Redesigning a minibinder for a Nitrososphaerota nitroreductase domain

The target is a nitroreductase domain-containing protein from Nitrososphaerota.

Target sequence: MDVIDALKRRHMCRHFDPTPVEREKLKRLIYAATRAPSGGNQLVREIILVDEPQSVELLRSVVPSFLANSPAAFVICTDLERAAETMGRQGRDILSLLDAGAAAENIALEAVELGLGVSFVRSSTESAVREALGIPSRYRVDIIVGIGYMAKERPPPLKGQKPIIHHNRFGETWIG

Starting minibinder: NEEEKEEMKKLYKKEMVKLLRKNSKKARKELEKLLEKIVELLGNSKEFREFILEVIKAKKDAESDDDDDQ

The structures and binding effects described here, however plausible, are computed rather than measured.

1. For L19->V/F48->L, the predicted binding verdict is strongly unfavorable. In the parent sequence, meaning the best design so far, the binder's L19 rests on target P64, while its F48 sits against target V62, A128 and E131. Both replacements are smaller and may leave gaps, but the candidate cannot be placed reliably on the target, so its contacts are unknown.

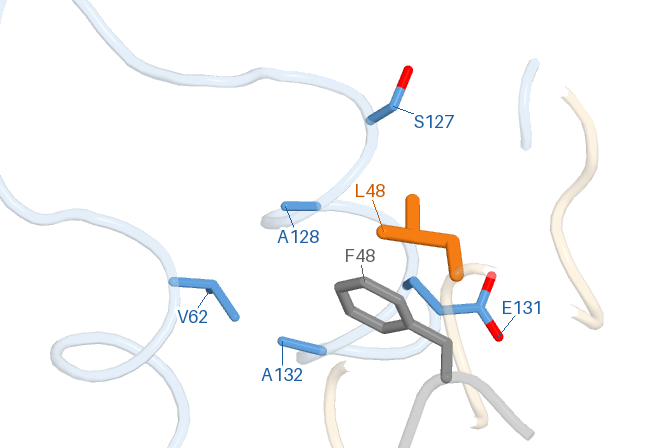
Binder F48->L near target V62, A128 and E131, with the old side chain gray, the new one orange and target residues blue. In every panel, a dashed line is a polar contact in that particular model; a bond that most other predictions lack is treated as absent in the text.

2. The binder with L31->V/V55->R is predicted to be a much weaker hit than the parent sequence. V31 keeps the leucine's contact with target P64. V55 only grazes target S61, and the long, charged arginine replacing it finds no lasting partner. On the binder's first helix, Y12 loses its hydrogen bond to the backbone of target S61, and M16 leaves target S61 and P64. Either replacement could be responsible.

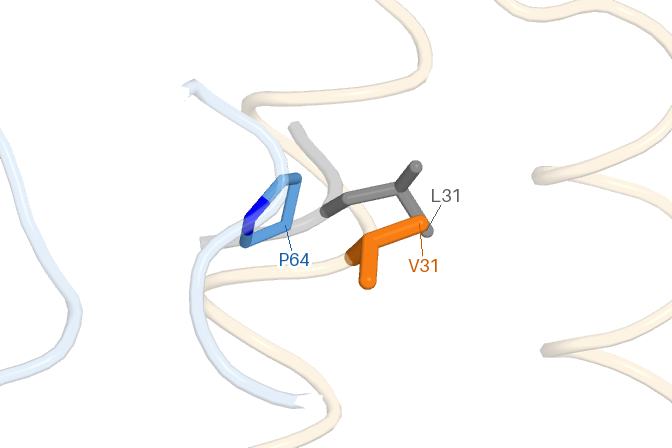
Binder L31->V beside target P64.

3. The R28->N/L31->I/E32->R variant looks like a worse binder than the parent sequence in the prediction. I31 still meets target P64, as does N28, which gives up the arginine's contacts with target S65 and L67. The original E32 hydrogen-bonds to target S65 and S123 and, through its backbone, T125; R32 keeps only the S123 bond. A carboxylate may suit these hydroxyl-rich loops better, though that replacement is not tested alone.

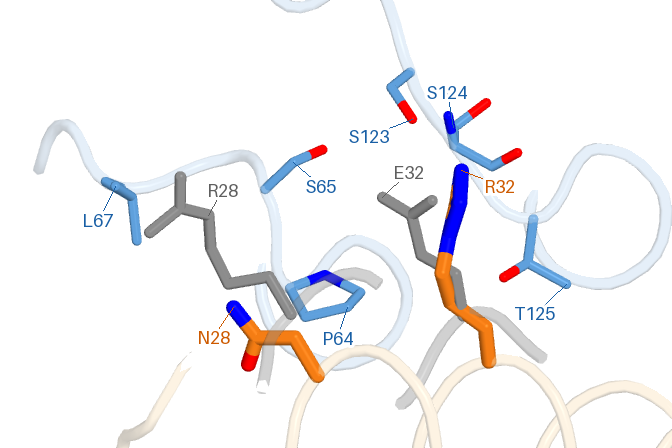
Binder E32->R and R28->N with target P64, S65, L67 and S123 to T125.

4. Looking at R28->K/I56->Q, the computed binding verdict is strongly unfavorable. In the parent sequence, R28 lies across target P64, S65 and L67, and I56 touches target E57 and L58. No dependable arrangement emerges for the candidate. Lysine preserves the positive charge, whereas glutamine puts a polar amide beside a target leucine, which is one possible source of the loss.

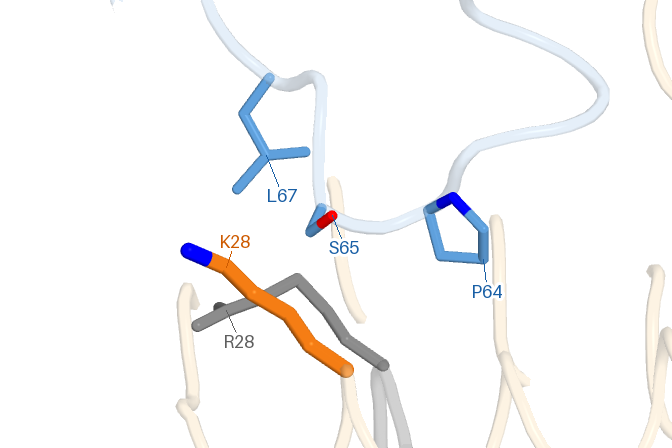
Binder R28->K beside target P64, S65 and L67.

5. With V39->A/I56->F, the binder is expected to be a hit comparable to the parent sequence. A39 covers target S127 and A128 as valine does, while F56 trades target E57 and L58 for S61. Binder E32 and L35 gain contacts as Y12 and M16 lose theirs. These shifts may cancel out, and neither replacement is kept.

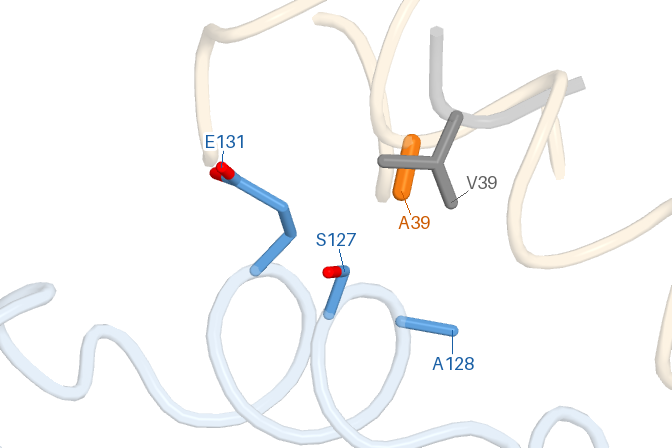
Binder V39->A with target S127, A128 and E131.

6. As modelled, the R28->L/R49->K variant looks like a worse binder than the parent sequence. L28 retains target P64 but no longer reaches S65 or L67. R49 hydrogen-bonds to the backbone of target A132, a residue that K49 merely brushes. Both new side chains are shorter than arginine, and a new salt bridge from binder K60 to target E57 apparently fails to make up for the lost reach.

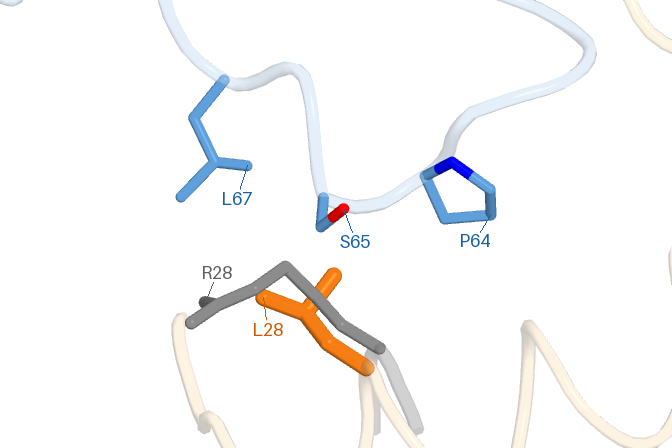
Binder R28->L next to target P64, S65 and L67.

7. For R28->V/V39->R/I52->W, the verdict on predicted binding is strongly unfavorable. In the parent sequence, R28 covers the target's P64 loop, V39 meets target S127 and A128, and I52 fits against target L58 and V62. Arginine and tryptophan could crowd those last two sites, but there is no trustworthy model of the complex to confirm it.

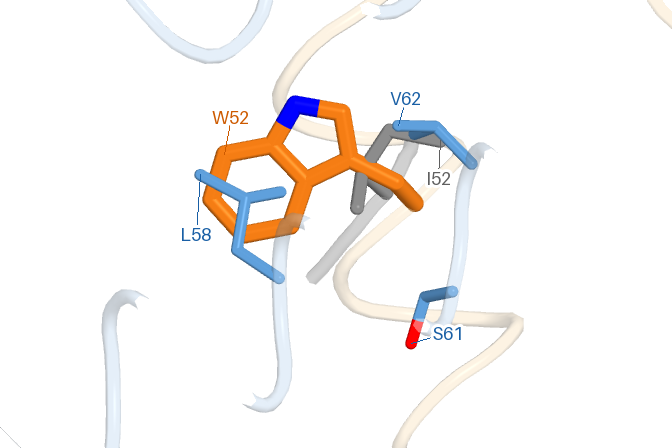
Binder I52->W with target L58, S61 and V62.

8. The binder carrying R28->K/L53->Y is a stronger predicted hit than the parent sequence. L53 has no consistent partner, whereas Y53 lies against target Q54 and L58, a polar and nonpolar pair that suits a ring tipped with a hydroxyl. K28 keeps only target P64, which makes the tyrosine the likelier contributor. Binder E32, L35 and V39 add contacts with target T125, P64 and E131, respectively. The hydrogen bonds from binder Y12 to target S61 and from E32 to target S65 disappear, so neither seems essential. This candidate becomes the parent sequence.

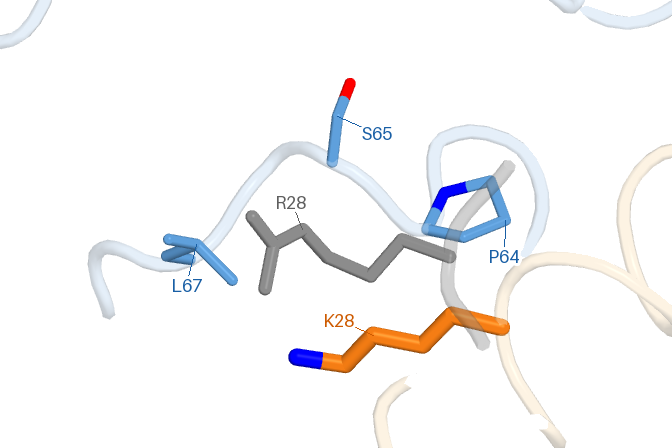
Binder R28->K alongside target P64, S65 and L67.

9. The L20->I/L35->N/S45->A variant is predicted to be a far worse binder than the parent sequence. Before the replacements, L20 skims target S61, L35 nestles among target V62, P64, T125 and A128, and S45 hydrogen-bonds with target E131. The candidate's placement is uncertain. Putting an amide into the largely nonpolar surroundings of L35 is plausibly costly, and removing the serine hydroxyl may add to the cost.

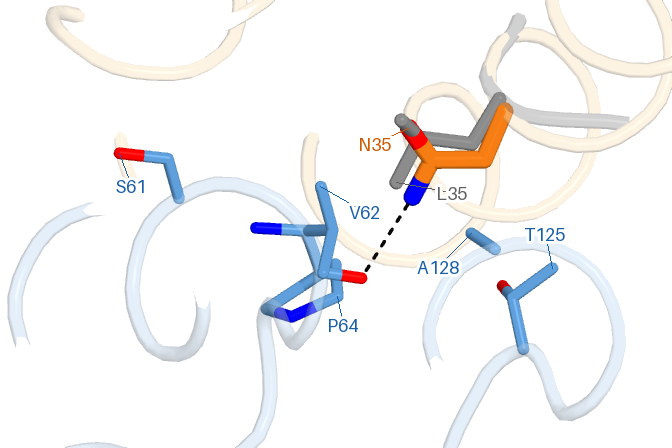
Binder L35->N among target V62, P64, T125 and A128.

10. Looking at R49->Y/I52->F, the modelled binding verdict is strongly unfavorable. In the parent sequence, R49 leans on target L58 and A132, and I52 on target L58 and V62. Two more rings near the binder's F48 and Y53 may be too much bulk, echoing the tryptophan in candidate 7, although no reliable complex is available to inspect.

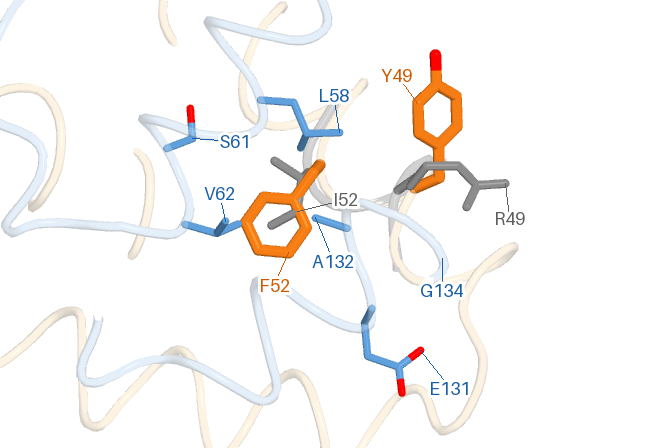
Binder I52->F and R49->Y with target L58, V62 and A132.

11. With K28->H/F48->Q, the binder is computed to be a much weaker hit than the parent sequence. K28 touches only target P64, while F48 spans target V62, A128, E131 and A132. The candidate has no clear binding position. Both candidates that replace F48 fare badly, suggesting that this patch favors a large hydrophobic side chain, though each carries a second replacement.

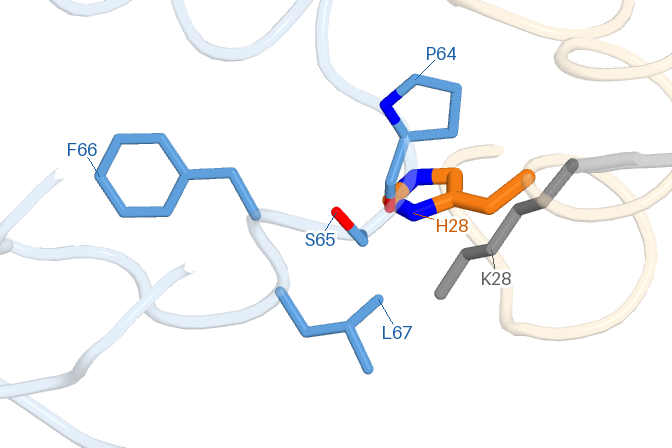
Binder K28->H near target P64, S65, F66 and L67.

12. The K28->R/K46->E/Y53->L variant looks, by prediction, like a worse binder than the parent sequence. R28 recovers target S65 and L67, and binder Y12 regains its hydrogen bond, but L53 gives up target Q54 and L58. Position 46 has no stable target contact with either charge. Apart from E46, this is the starting design again, so the decline fits a useful role for Y53.

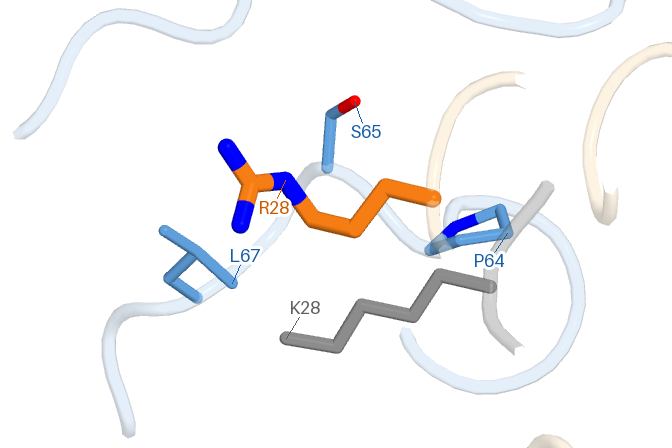
Binder K28->R beside target P64, S65 and L67.

13. For K28->R/I52->V/K60->H, the predicted binding verdict is favorable. R28 adds target L67 to its P64 contact, this time with Y53 in place. The smaller V52 still meets target L58 and V62, and H60 exchanges a salt bridge with target E57 for a hydrogen bond. Binder L20 also settles onto target S61. Trimming position 52 may let the helices sit closer, but the three effects cannot be separated. All three replacements pass into the new parent sequence.

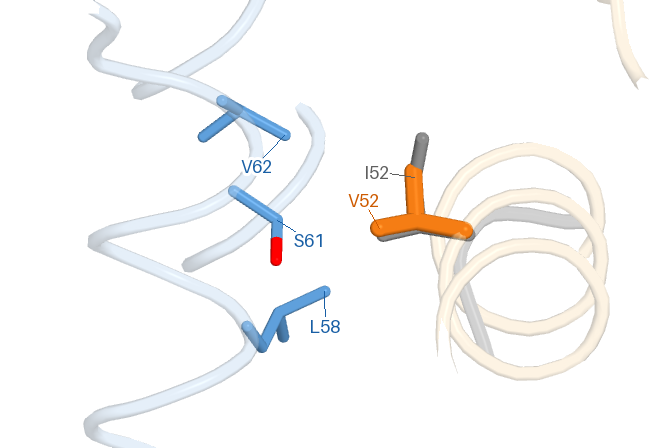
Binder I52->V with target L58, S61 and V62.

14. The binder with L31->Y/S45->R is expected to be a much weaker hit than the parent sequence. Y31 keeps target P64 and adds a hydrogen bond to the backbone of target S61. R45 stays against target E131, but trades the serine's bond to that residue's backbone for bonds to the backbones of target G134 and I135. Meanwhile, binder M16 and L20 lose target S61, and L35 loses target P64. The larger side chains may gain their hydrogen bonds at the expense of the surrounding fit.

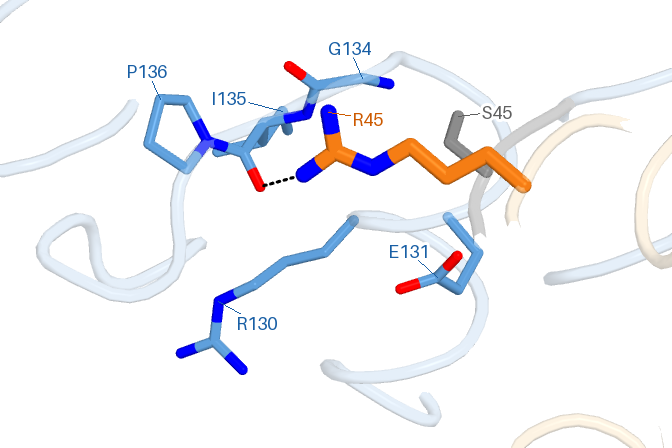
Binder S45->R near target E131, G134 and I135.

15. In the model, the L31->I/V52->K/I56->P variant looks like a far worse binder than the parent sequence. Beforehand, L31 touches target P64, V52 meets target L58 and V62, and I56 lies against target E57 and S61. The new contacts cannot be assigned with confidence. Lysine brings a charge to a hydrophobic patch and proline tends to break helices, so either could unsettle the binder's third helix.

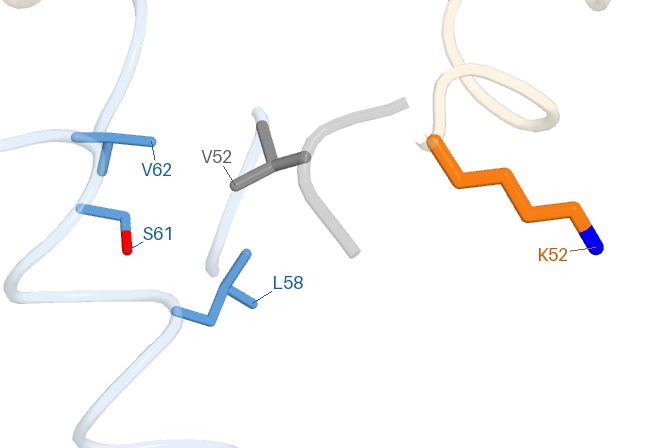
Binder V52->K, overlaid on the parent sequence's pose, with target L58, S61 and V62.

16. Looking at R28->H/N44->D, the computed binding verdict is unfavorable. H28 keeps target P64 but loses L67, and binder L35 also slips off target P64. Loop position 44 only skirts target E131 as either asparagine or aspartate. Histidine's shorter reach could explain the decline, as could a new negative charge near that glutamate.

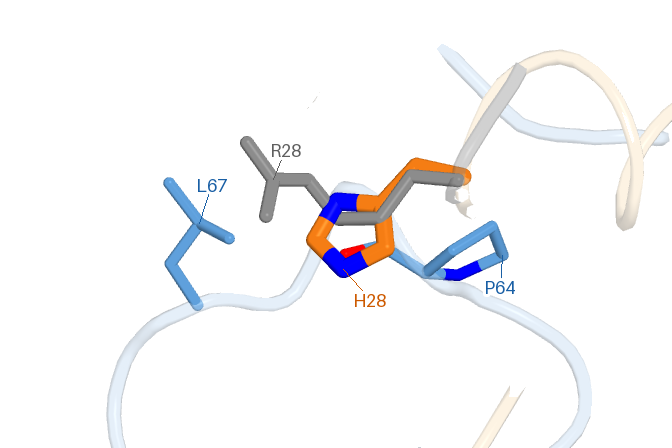
Binder R28->H beside target P64 and L67.

The best design is candidate 13, which is predicted to bind far better than the start and has a confidently modelled interface. Its net replacements are I52->V/L53->Y/K60->H, all on the third helix, since position 28 returns to arginine.

Final sequence: NEEEKEEMKKLYKKEMVKLLRKNSKKARKELEKLLEKIVELLGNSKEFREFVYEVIKAKHDAESDDDDDQ

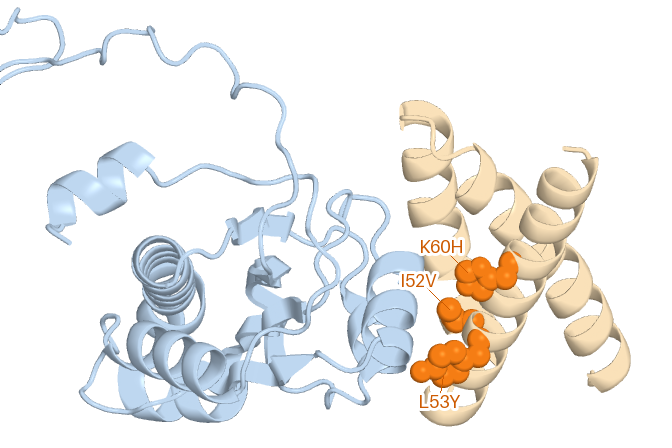
The final complex, with the target pale blue, the binder pale orange and side chains that differ from the start as orange spheres.

The predictions favor a binder that covers the target's L58, V62, P64 and A128 with well-fitted hydrophobic side chains: leucines at binder positions 31 and 35, phenylalanine at 48 and a compact residue such as valine at 52. A small side chain at 39 suits target S127 and A128, and tyrosine at 53 extends the interface to target Q54.

Around that core, they favor polar residues: arginine at 28 reaching toward target L67, glutamate at 32 beside target S124 and T125, serine at 45 against target E131, arginine at 49 along target L58 and A132, and a hydrogen-bond partner such as histidine at 60 for target E57.

They disfavor candidates with polar residues at 35 or 48, aromatic bulk or charge at 52, or proline in the third helix, though each of these appears only alongside other replacements. Extra hydrogen bonds also seem a poor trade when they disturb the existing packing.